# A minibinder against a mycobacterial thioesterase domain

A leucine in a loop of the target, a thioesterase domain-containing protein from Mycobacteriales, offers a binder both a backbone to hydrogen-bond with and a nonpolar side chain to cover. Nearby lies a helical surface, hydrophobic in one part and polar in another. The binder is a helical protein of 71 residues.

Target sequence: MNKEQLQQMASGGTELMRLFVPQSPFVRLLGVRIEELTDDEAALRLPWRPELATVEDMVHGGAIAALADMTVMAAAWCGRELPGELRGVTTSLAMEFLQPARAEDLIGRGRPLRRGATLTAREVDIVTASGTHVAKALANYKVG

Starting binder: MSLAEYARKIINELKNQEFDEEEREQKAALLVFIYQAYKKRIEEGKGGSPEILEELKQEIRDVLGDEYDLD

Folding the sequences together gives this model.
Amino acid sequence: MNKEQLQQMASGGTELMRLFVPQSPFVRLLGVRIEELTDDEAALRLPWRPELATVEDMVHGGAIAALADMTVMAAAWCGRELPGELRGVTTSLAMEFLQPARAEDLIGRGRPLRRGATLTAREVDIVTASGTHVAKALANYKVG
Amino acid sequence: MSLAEYARKIINELKNQEFDEEEREQKAALLVFIYQAYKKRIEEGKGGSPEILEELKQEIRDVLGDEYDLD
């Protein structure tokens, strides 16, 4: 991000996520990257690598859940104005694992909600780059 | 943590830890963004302290130099 980008910002919450996500320690450890963060879309990518495997080339369910949690966070912040307190926490996360993923990048996708609700239910889909629906998550996230 | 507290947290990280150039640029961008968000809230009457804003401005210049427009 540079000075010119600061002048052309989306909502404060979207810009916060664009700036925070790449430097979050666990996001960096896991290798998660921004796929798309706007006021209308929150999508994160988990590039495949062998360290993400549970066995052979099957992506670990814990990595899928981590991607879902991070995507819930992005969806909760994108599209809203910044509150006075920069505080947010996932308060619940329920995963439904639908199909395995093997040696393929995953994309977590959630819809931003622009209303300023403190706690909101959110749905996130985890899909492969080829379009396989690997998991669905339902979560509650509290902002502020 | 408030915007001001978060800005100081990043300032302290920049003072006390080693980062490669990319990581440092990312932290700088976040720090400047948080500072501008704090300034905006003060200008809109939504809270905050002008005295703390001025302190942050100087602290940011101490760690980042004059590269960024903080006015």
């Amino acid at each position: 991000m540079n000075k010119e980008q600061l002048q052309q910002m989306a909502s404060g919450g979207t810009e916060l996520m664009r700036l925070f996500v790449p430097q979050s320690p666990f996001v960096r450890l896991l290798g998660v990257r921004i796929e798309e963060l706007t006021d209308d879309e929150a999508a994160l990518r988990l590039p495949w690598r062998p360290e993400l495997a549970t066995v052979e080339d099957m992506v670990h369910g814990g990595a899928i859940a981590a991607l879902a949690d991070m995507t819930v966070m992005a969806a909760a912040w994108c599209g809203r104005e910044l509150p006075g307190e920069l505080r947010g926490v996932t308060t619940s996360l329920a995963m439904e694992f639908l199909q395995p993923a093997r040696a393929e990048d995953l994309i977590g996708r959630g819809r931003p909600l622009r209303r300023g609700a403190t706690l909101t239910a959110r749905e996130v889909d985890i899909v492969t780059a080829s379009g396989t629906h690997v998991a669905k998550a339902l979560a509650n996230y509290k902002v502020g | 943590m408030s915007l001001a507290e978060y800005a100081r947290k990043i300032i302290n990280e920049l003072k006390n830890q080693e980062f490669d150039e990319e990581e440092r640029e990312q932290k700088a961008a976040l720090l400047v963004f948080i500072y501008q968000a704090y300034k905006k809230r003060i200008e809109e009457g939504k809270g905050g302290s002008p005295e703390i804003l001025e302190e942050l401005k100087q602290e940011i210049r101490d760690v980042l130099g004059d590269e960024y427009d903080l006015d």

All structures are computed, and each effect reflects a predicted assessment of the interface rather than a measurement.

Initially, the binder's N-terminus and first helix meet that loop leucine, target L86, while its second helix crosses target L16, L19, Q23 and R28. Every substitution is made in the binder, on the running best, which at first is the starting design.

## 1. Y6D, E23F, K27V

Binder Y6 rests against target L86, E23 forms a salt bridge with target R28, and K27 hydrogen-bonds to target Q23. The Y6D/E23F/K27V variant is predicted to lose much of its affinity and is dropped. No reliable pose emerges, and no single substitution can be blamed.

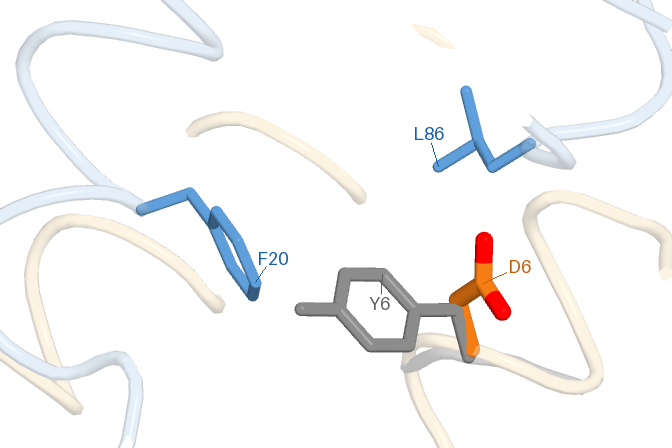
Y6D laid onto the earlier pose, with the old side chain gray, the new one orange, and target F20 and L86 blue. In every panel, a dashed line is a polar contact in that particular model; a bond that most other predictions lack is treated as absent in the text.

## 2. L3K, E23Q, A29V

Binder L3 touches target L86, E23 pairs with target R28, and A29 meets target M1. Once L3K, E23Q and A29V are made, the modelled interaction is severely undermined, so none is kept. The binder's placement becomes uncertain; a charge beside a leucine and a lost salt bridge are both plausible costs.

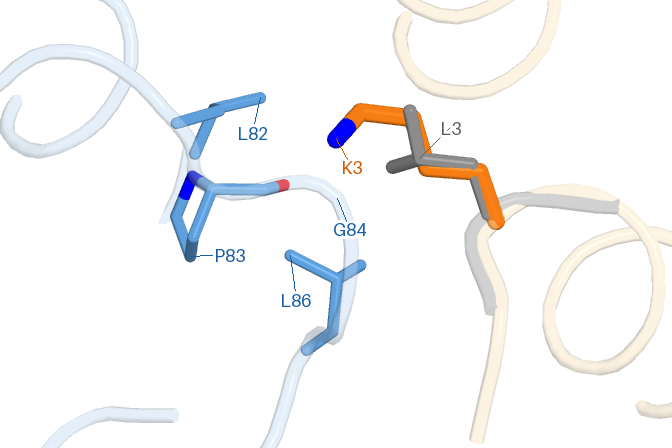
L3K superimposed on the earlier pose, near target L82, P83, G84 and L86.

## 3. M1F, K27N, R41S

Binder M1 bonds through its backbone to target E85 and L86, K27 bonds to target Q23, and R41 lies against target G84. Together, M1F, K27N and R41S are expected to strongly disfavor complex formation and are discarded. Without a dependable structure, contacts cannot explain the loss.

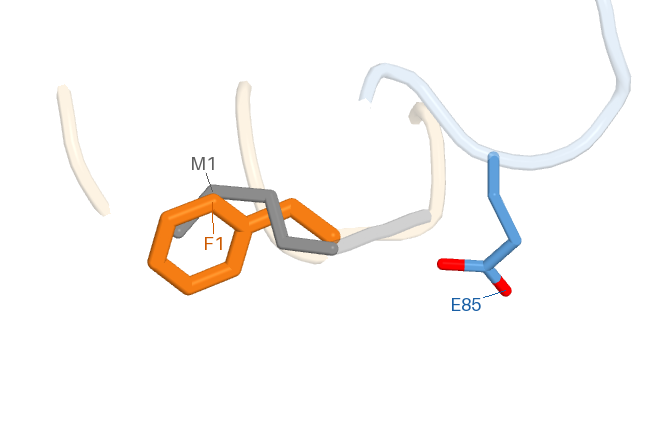
M1F beside target E85.

## 4. F33L

Binder F33, in the second helix, spreads across target M9, G12, E15, L16, L19 and L82. The F33L form is predicted to grip the target about as tightly, and the running best stands.

Leucine retains only target E15 and L16. Binder L3 gains contact with target G84, and A29 with target L19, while links to target R28 and from Q26 to target Q23 disappear. A shifted fit may compensate for the smaller side chain.

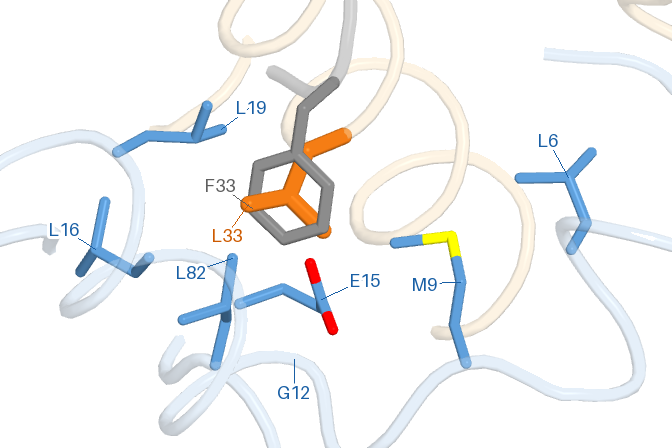
F33L among target M9, G12, E15, L16, L19 and L82.

## 5. F33N

F33N puts a small amide where the binder's ring covers target L16 and L19. Predicted binding goes down sharply, and phenylalanine stays. No convincing pose is found. Since leucine is tolerated, the likely problem is a polar group on a largely nonpolar patch.

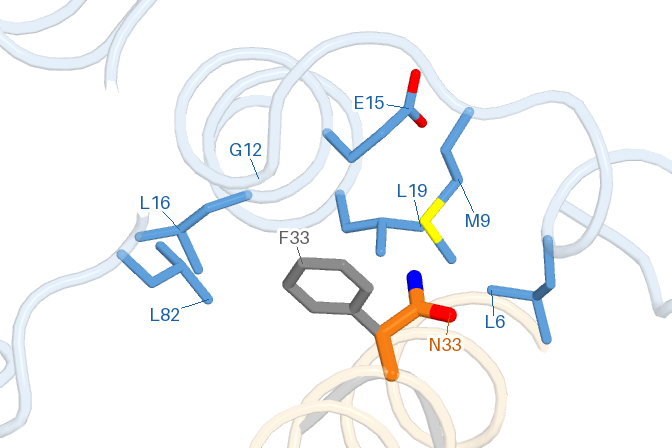
F33N laid onto the earlier pose, facing target E15, L16 and L19.

## 6. Y6L

Binder Y6 reaches from the first helix to target L86. The Y6L variant loses affinity in the prediction and is set aside. The new leucine only grazes target L86, suggesting that it fills this space less well than the ring.

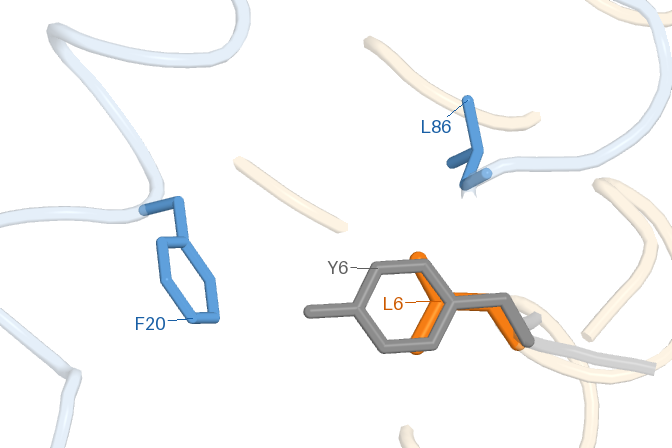
Y6L near target F20 and L86.

## 7. Q26E

Binder Q26, in the second helix, makes a backbone hydrogen bond to target Q23. Once Q26E is made, the computed interaction is undermined, so glutamine remains. Glutamate keeps that bond and adds a salt bridge to target R28. These contacts do not explain the loss, though repulsion from nearby binder E23 might.

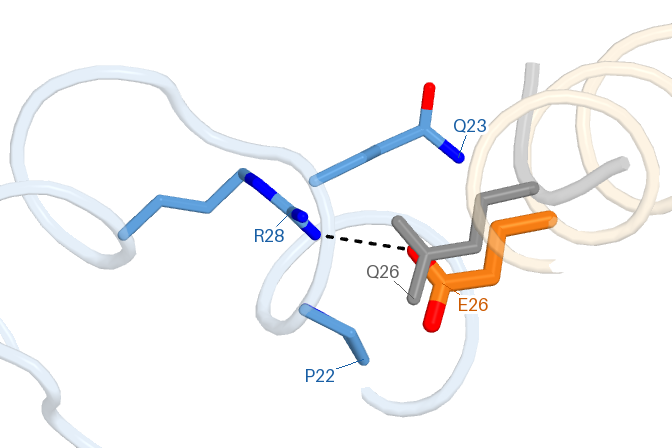
Q26E with target P22, Q23 and R28.

## 8. Y6F, A29L, R41E

Binder Y6, A29 and R41 touch target L86, M1 and G84, respectively. Combining Y6F, A29L and R41E is predicted to disfavor complex formation, and the running best is unchanged. F6 and L29 keep their partners, but E41 scarcely reaches target G84. Shortening that side chain or reversing its charge may contribute, although neither effect is isolated.

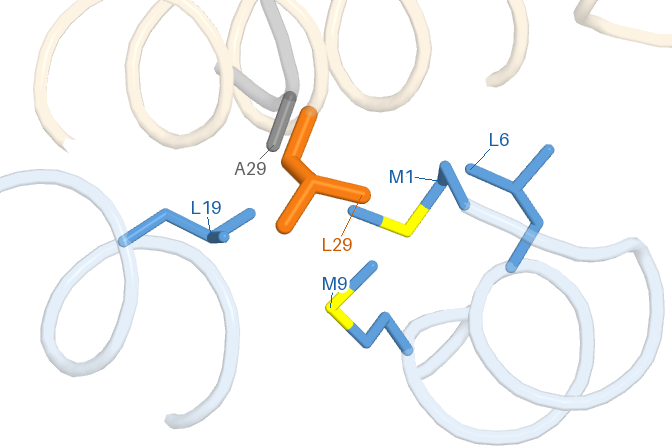
A29L near target M1, L6, M9 and L19.

## 9. Y6I, Q26L, E67D

Binder Y6 covers target L86, Q26 bonds to target Q23, and loop residue E67 brushes target K3. The Y6I/Q26L/E67D form is expected to grip less tightly and is not retained. I6 still meets target L86, L26 keeps the backbone bond and adds target P22, and D67 has no stable partner. The contacts reveal no clear cause.

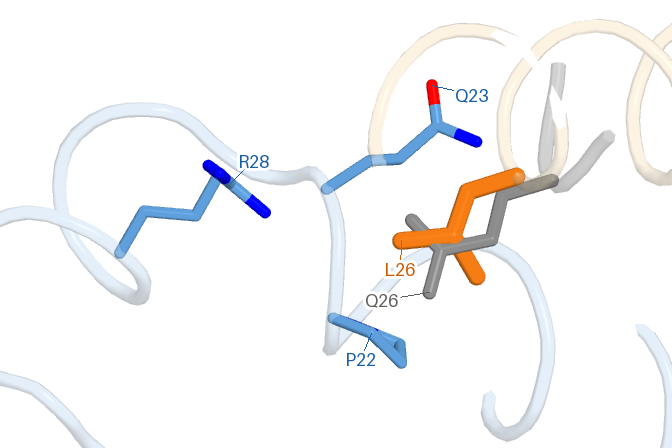
Q26L with target P22, Q23 and R28.

## 10. D69E

D69E lengthens an acidic residue in the binder's tail that just reaches target K3. Predicted binding stays put, as does the running best. E69 makes no lasting target contact, consistent with a peripheral position.

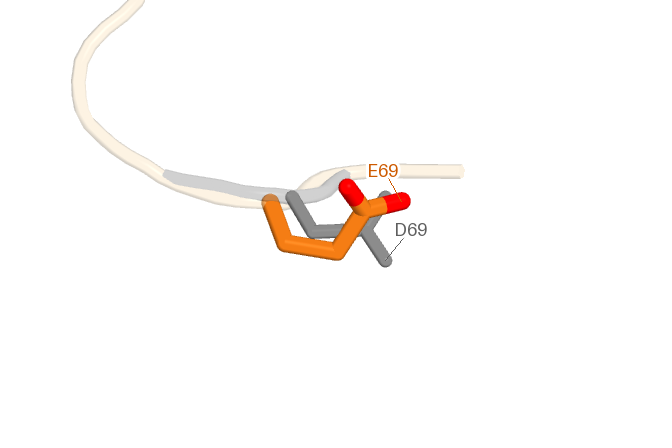
D69E, with no target residue close enough to draw.

## 11. Q26F, F33R, L56I

Binder Q26 bonds to target Q23 and F33 covers the hydrophobic patch, while L56, in the third helix, has no steady target partner. The Q26F/F33R/L56I variant suffers a large predicted loss of affinity and is dropped. Its pose is unresolved. Arginine against the target's leucines is a reasonable suspect, but it is not tested alone.

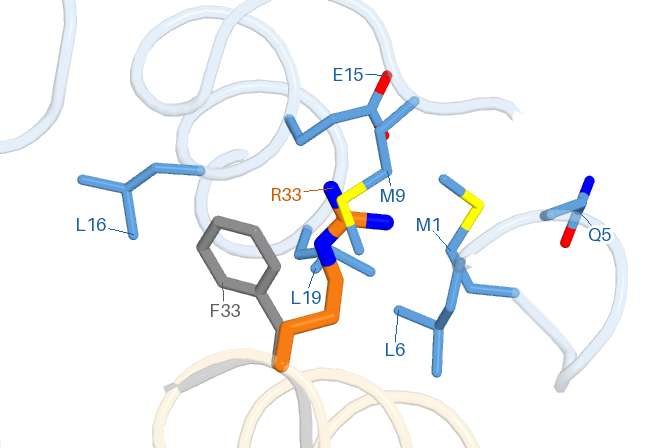
F33R overlaid on the earlier pose, near target M9, E15, L16 and L19.

## 12. E23F

Binder E23, early in the second helix, lies against target R28 and pairs with its charge. Once E23F is made, the predicted interaction is strengthened, and this variant becomes the running best.

The ring contacts target Q23 and R28. Binder K27 also settles against target Q23, while Q26 loses its backbone bond. Flat amide and guanidinium groups can make good partners for aromatic rings, and this packing probably outweighs the salt bridge. The first variant's loss therefore seems to involve Y6D, K27V or both.

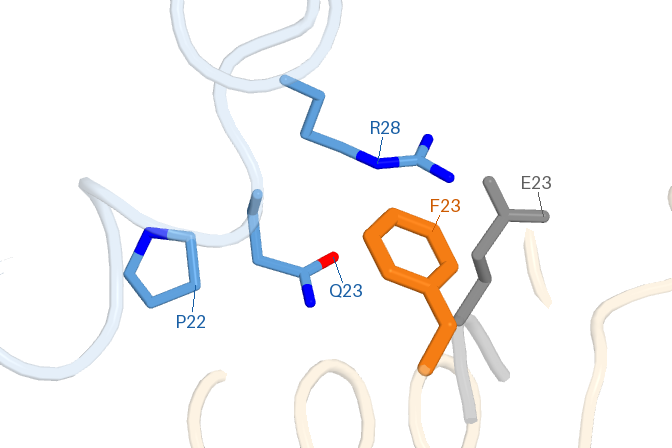
E23F beside target P22, Q23 and R28.

## 13. Q26M, L30K, F33M

With F23 in place, binder Q26 skims target P22 and Q23, L30 contacts target L19 and Q23, and F33 covers the hydrophobic patch. Q26M, L30K and F33M together are computed to strongly disfavor complex formation and are rejected. No trustworthy pose remains. Burying lysine against target L19 could be costly, though either methionine may contribute.

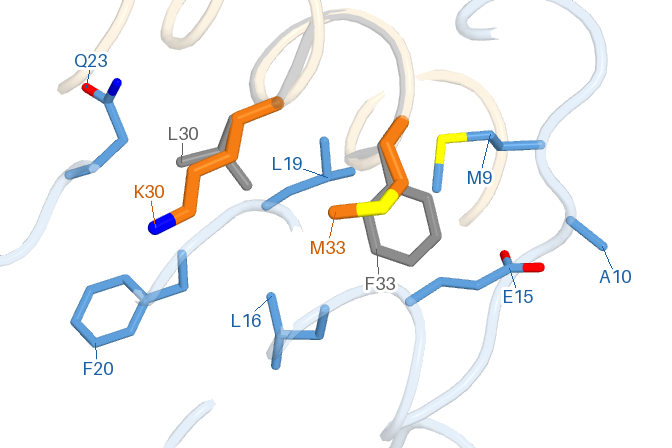
F33M and L30K laid onto the earlier pose, near target L16, L19, F20 and Q23.

## 14. M1D, E25V, R41Y

Binder M1 bonds to target E85 and L86, E25 has no regular target contact, and R41 meets target G84. The M1D/E25V/R41Y form is predicted to grip far less tightly and is discarded.

Y41 still meets target G84 and V25 stays uninvolved, but D1 lets go of the loop and binder Y6 loses target L86. Repulsion between aspartate and target E85 may loosen this end of the interface.

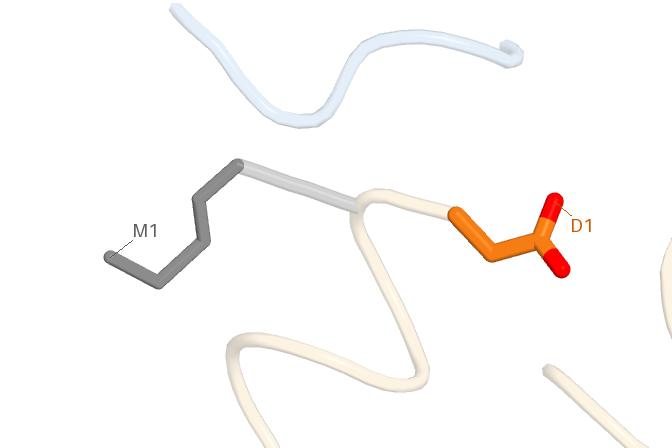
M1D with the old binder laid onto the new pose and no target residue close enough to draw.

## 15. Y6W, F33V, R41M

Y6W, F33V and R41M alter the binder residues that touch target L86, the hydrophobic patch and target G84, respectively. Modelled binding goes down steeply, and none is carried forward. The complex has no well-defined arrangement. All the replacements are hydrophobic, which suggests that nonpolar character alone is insufficient.

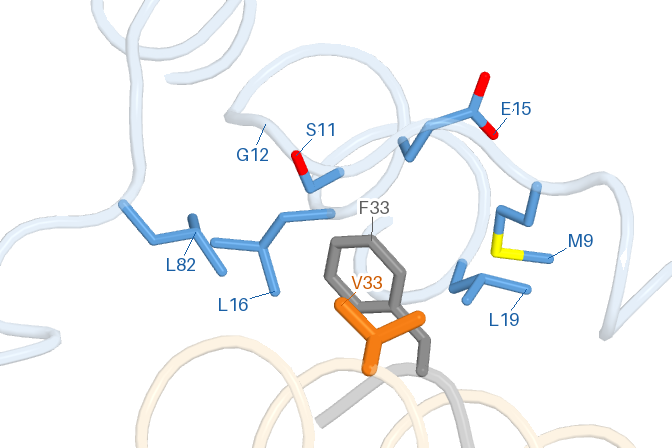
F33V among target G12, E15, L16, L19 and L82.

## 16. M1Y

The backbone of binder M1 hydrogen-bonds to target E85 and L86. The M1Y variant is predicted to lose affinity, so methionine stays. Y1 keeps only the bond to target L86, and binder E5 now approaches the like-charged target E85. The ring may displace the terminus, showing how a side chain can affect backbone contacts.

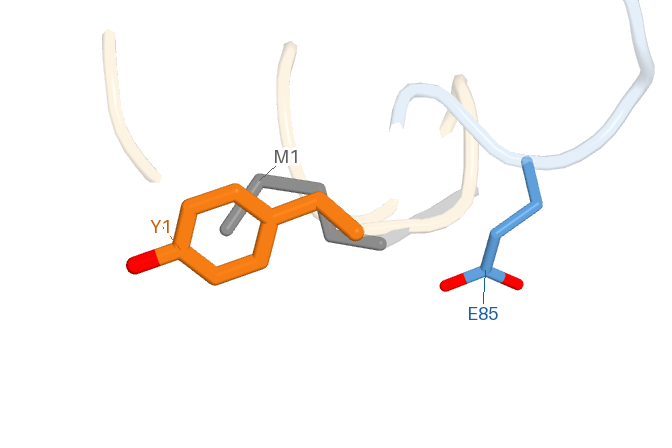
M1Y beside target E85.

## 17. F23Y, A29K, E67K

Binder F23 rests on target Q23 and R28, A29 grazes target L19, and E67 has no persistent target contact. Once F23Y, A29K and E67K are made, the computed interaction is strengthened, and all three enter the running best.

Y23 preserves the packing and adds a hydrogen bond to the backbone of target Q23. Binder Q26 now touches target P22 and bonds to target R28, and L30 reaches target F20. K29 remains marginal and K67 unengaged. The contacts point toward the tyrosine hydroxyl, but its effect cannot be separated from the added positive charge.

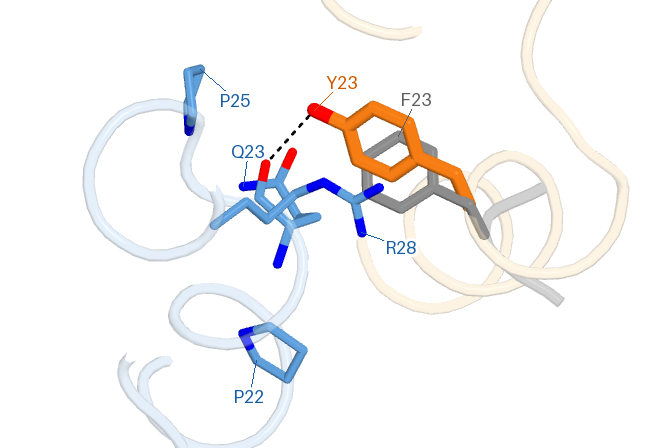
F23Y with target P22, Q23, P25 and R28.

## 18. K27D

Binder K27 lies along target Q23 and hydrogen-bonds to it. K27D is expected to strongly disfavor complex formation, and lysine is retained. No pose is predicted with confidence. Aspartate is short, oppositely charged and unable to donate a side-chain hydrogen bond, any of which could explain the loss.

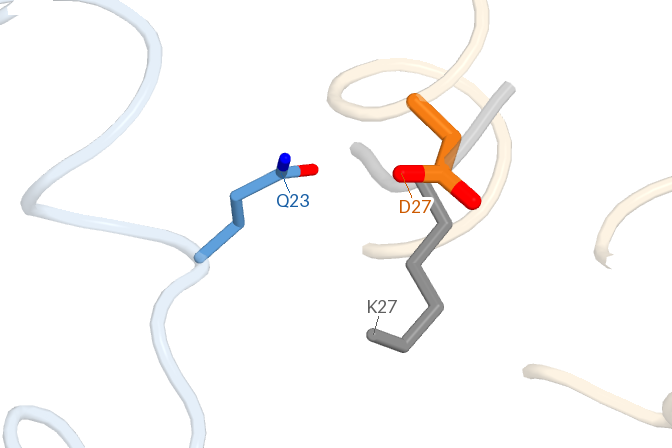
K27D beside target Q23.

## 19. M1T, Q26L, R41I

Binder M1 bonds to the target loop, Q26 engages target P22 and R28, and R41 touches target G84. The M1T/Q26L/R41I form is modelled to grip far less tightly and is dropped.

T1 preserves the backbone bonds. L26 keeps target P22 but loses the bond to target R28, and I41 loses target G84. Those missing contacts are plausible causes, with their shares unknown.

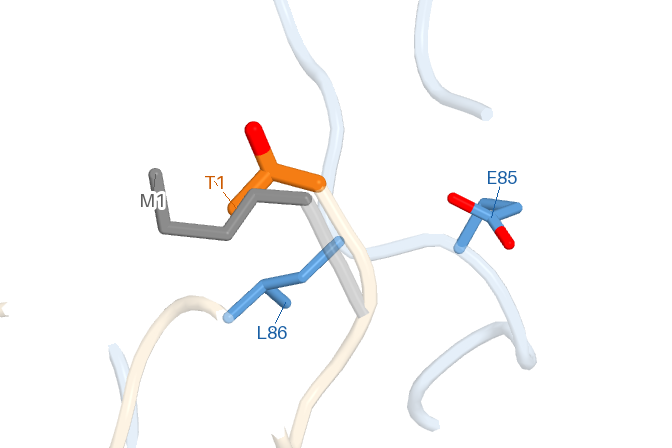
M1T near target E85 and L86.

## The resulting design

The best design overall is variant 17, which carries E23Y, A29K and E67K relative to the start and is predicted to bind far better.

Final binder: MSLAEYARKIINELKNQEFDEEYREQKAKLLVFIYQAYKKRIEEGKGGSPEILEELKQEIRDVLGDKYDLD

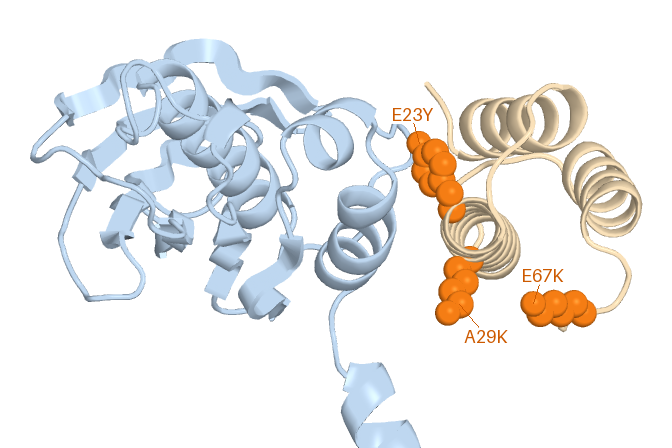
The final complex, with the target pale blue, the binder pale orange and side chains that differ from the start as orange spheres.

## What this target wants from a binder

Along the binder's second helix, the predictions favor an aromatic residue at position 23 against target Q23 and R28, with tyrosine in the best design. They favor glutamine at 26 beside target P22 and R28, and lysine at 27 along target Q23. Nonpolar L30 and F33 cover the surface around target L19, and leucine at 33 is tolerated in the starting design.

At the target loop, they favor an N-terminal methionine whose backbone bonds to target E85 and L86, binder L3 and Y6 against target L86, and a long arginine at 41 reaching target G84.

Single substitutions argue against asparagine at binder position 33, acidic residues at 26 and 27, leucine at 6 and tyrosine at 1. Combined substitutions suggest, less firmly, keeping charges out of positions 1, 3, 6, 30 and 33.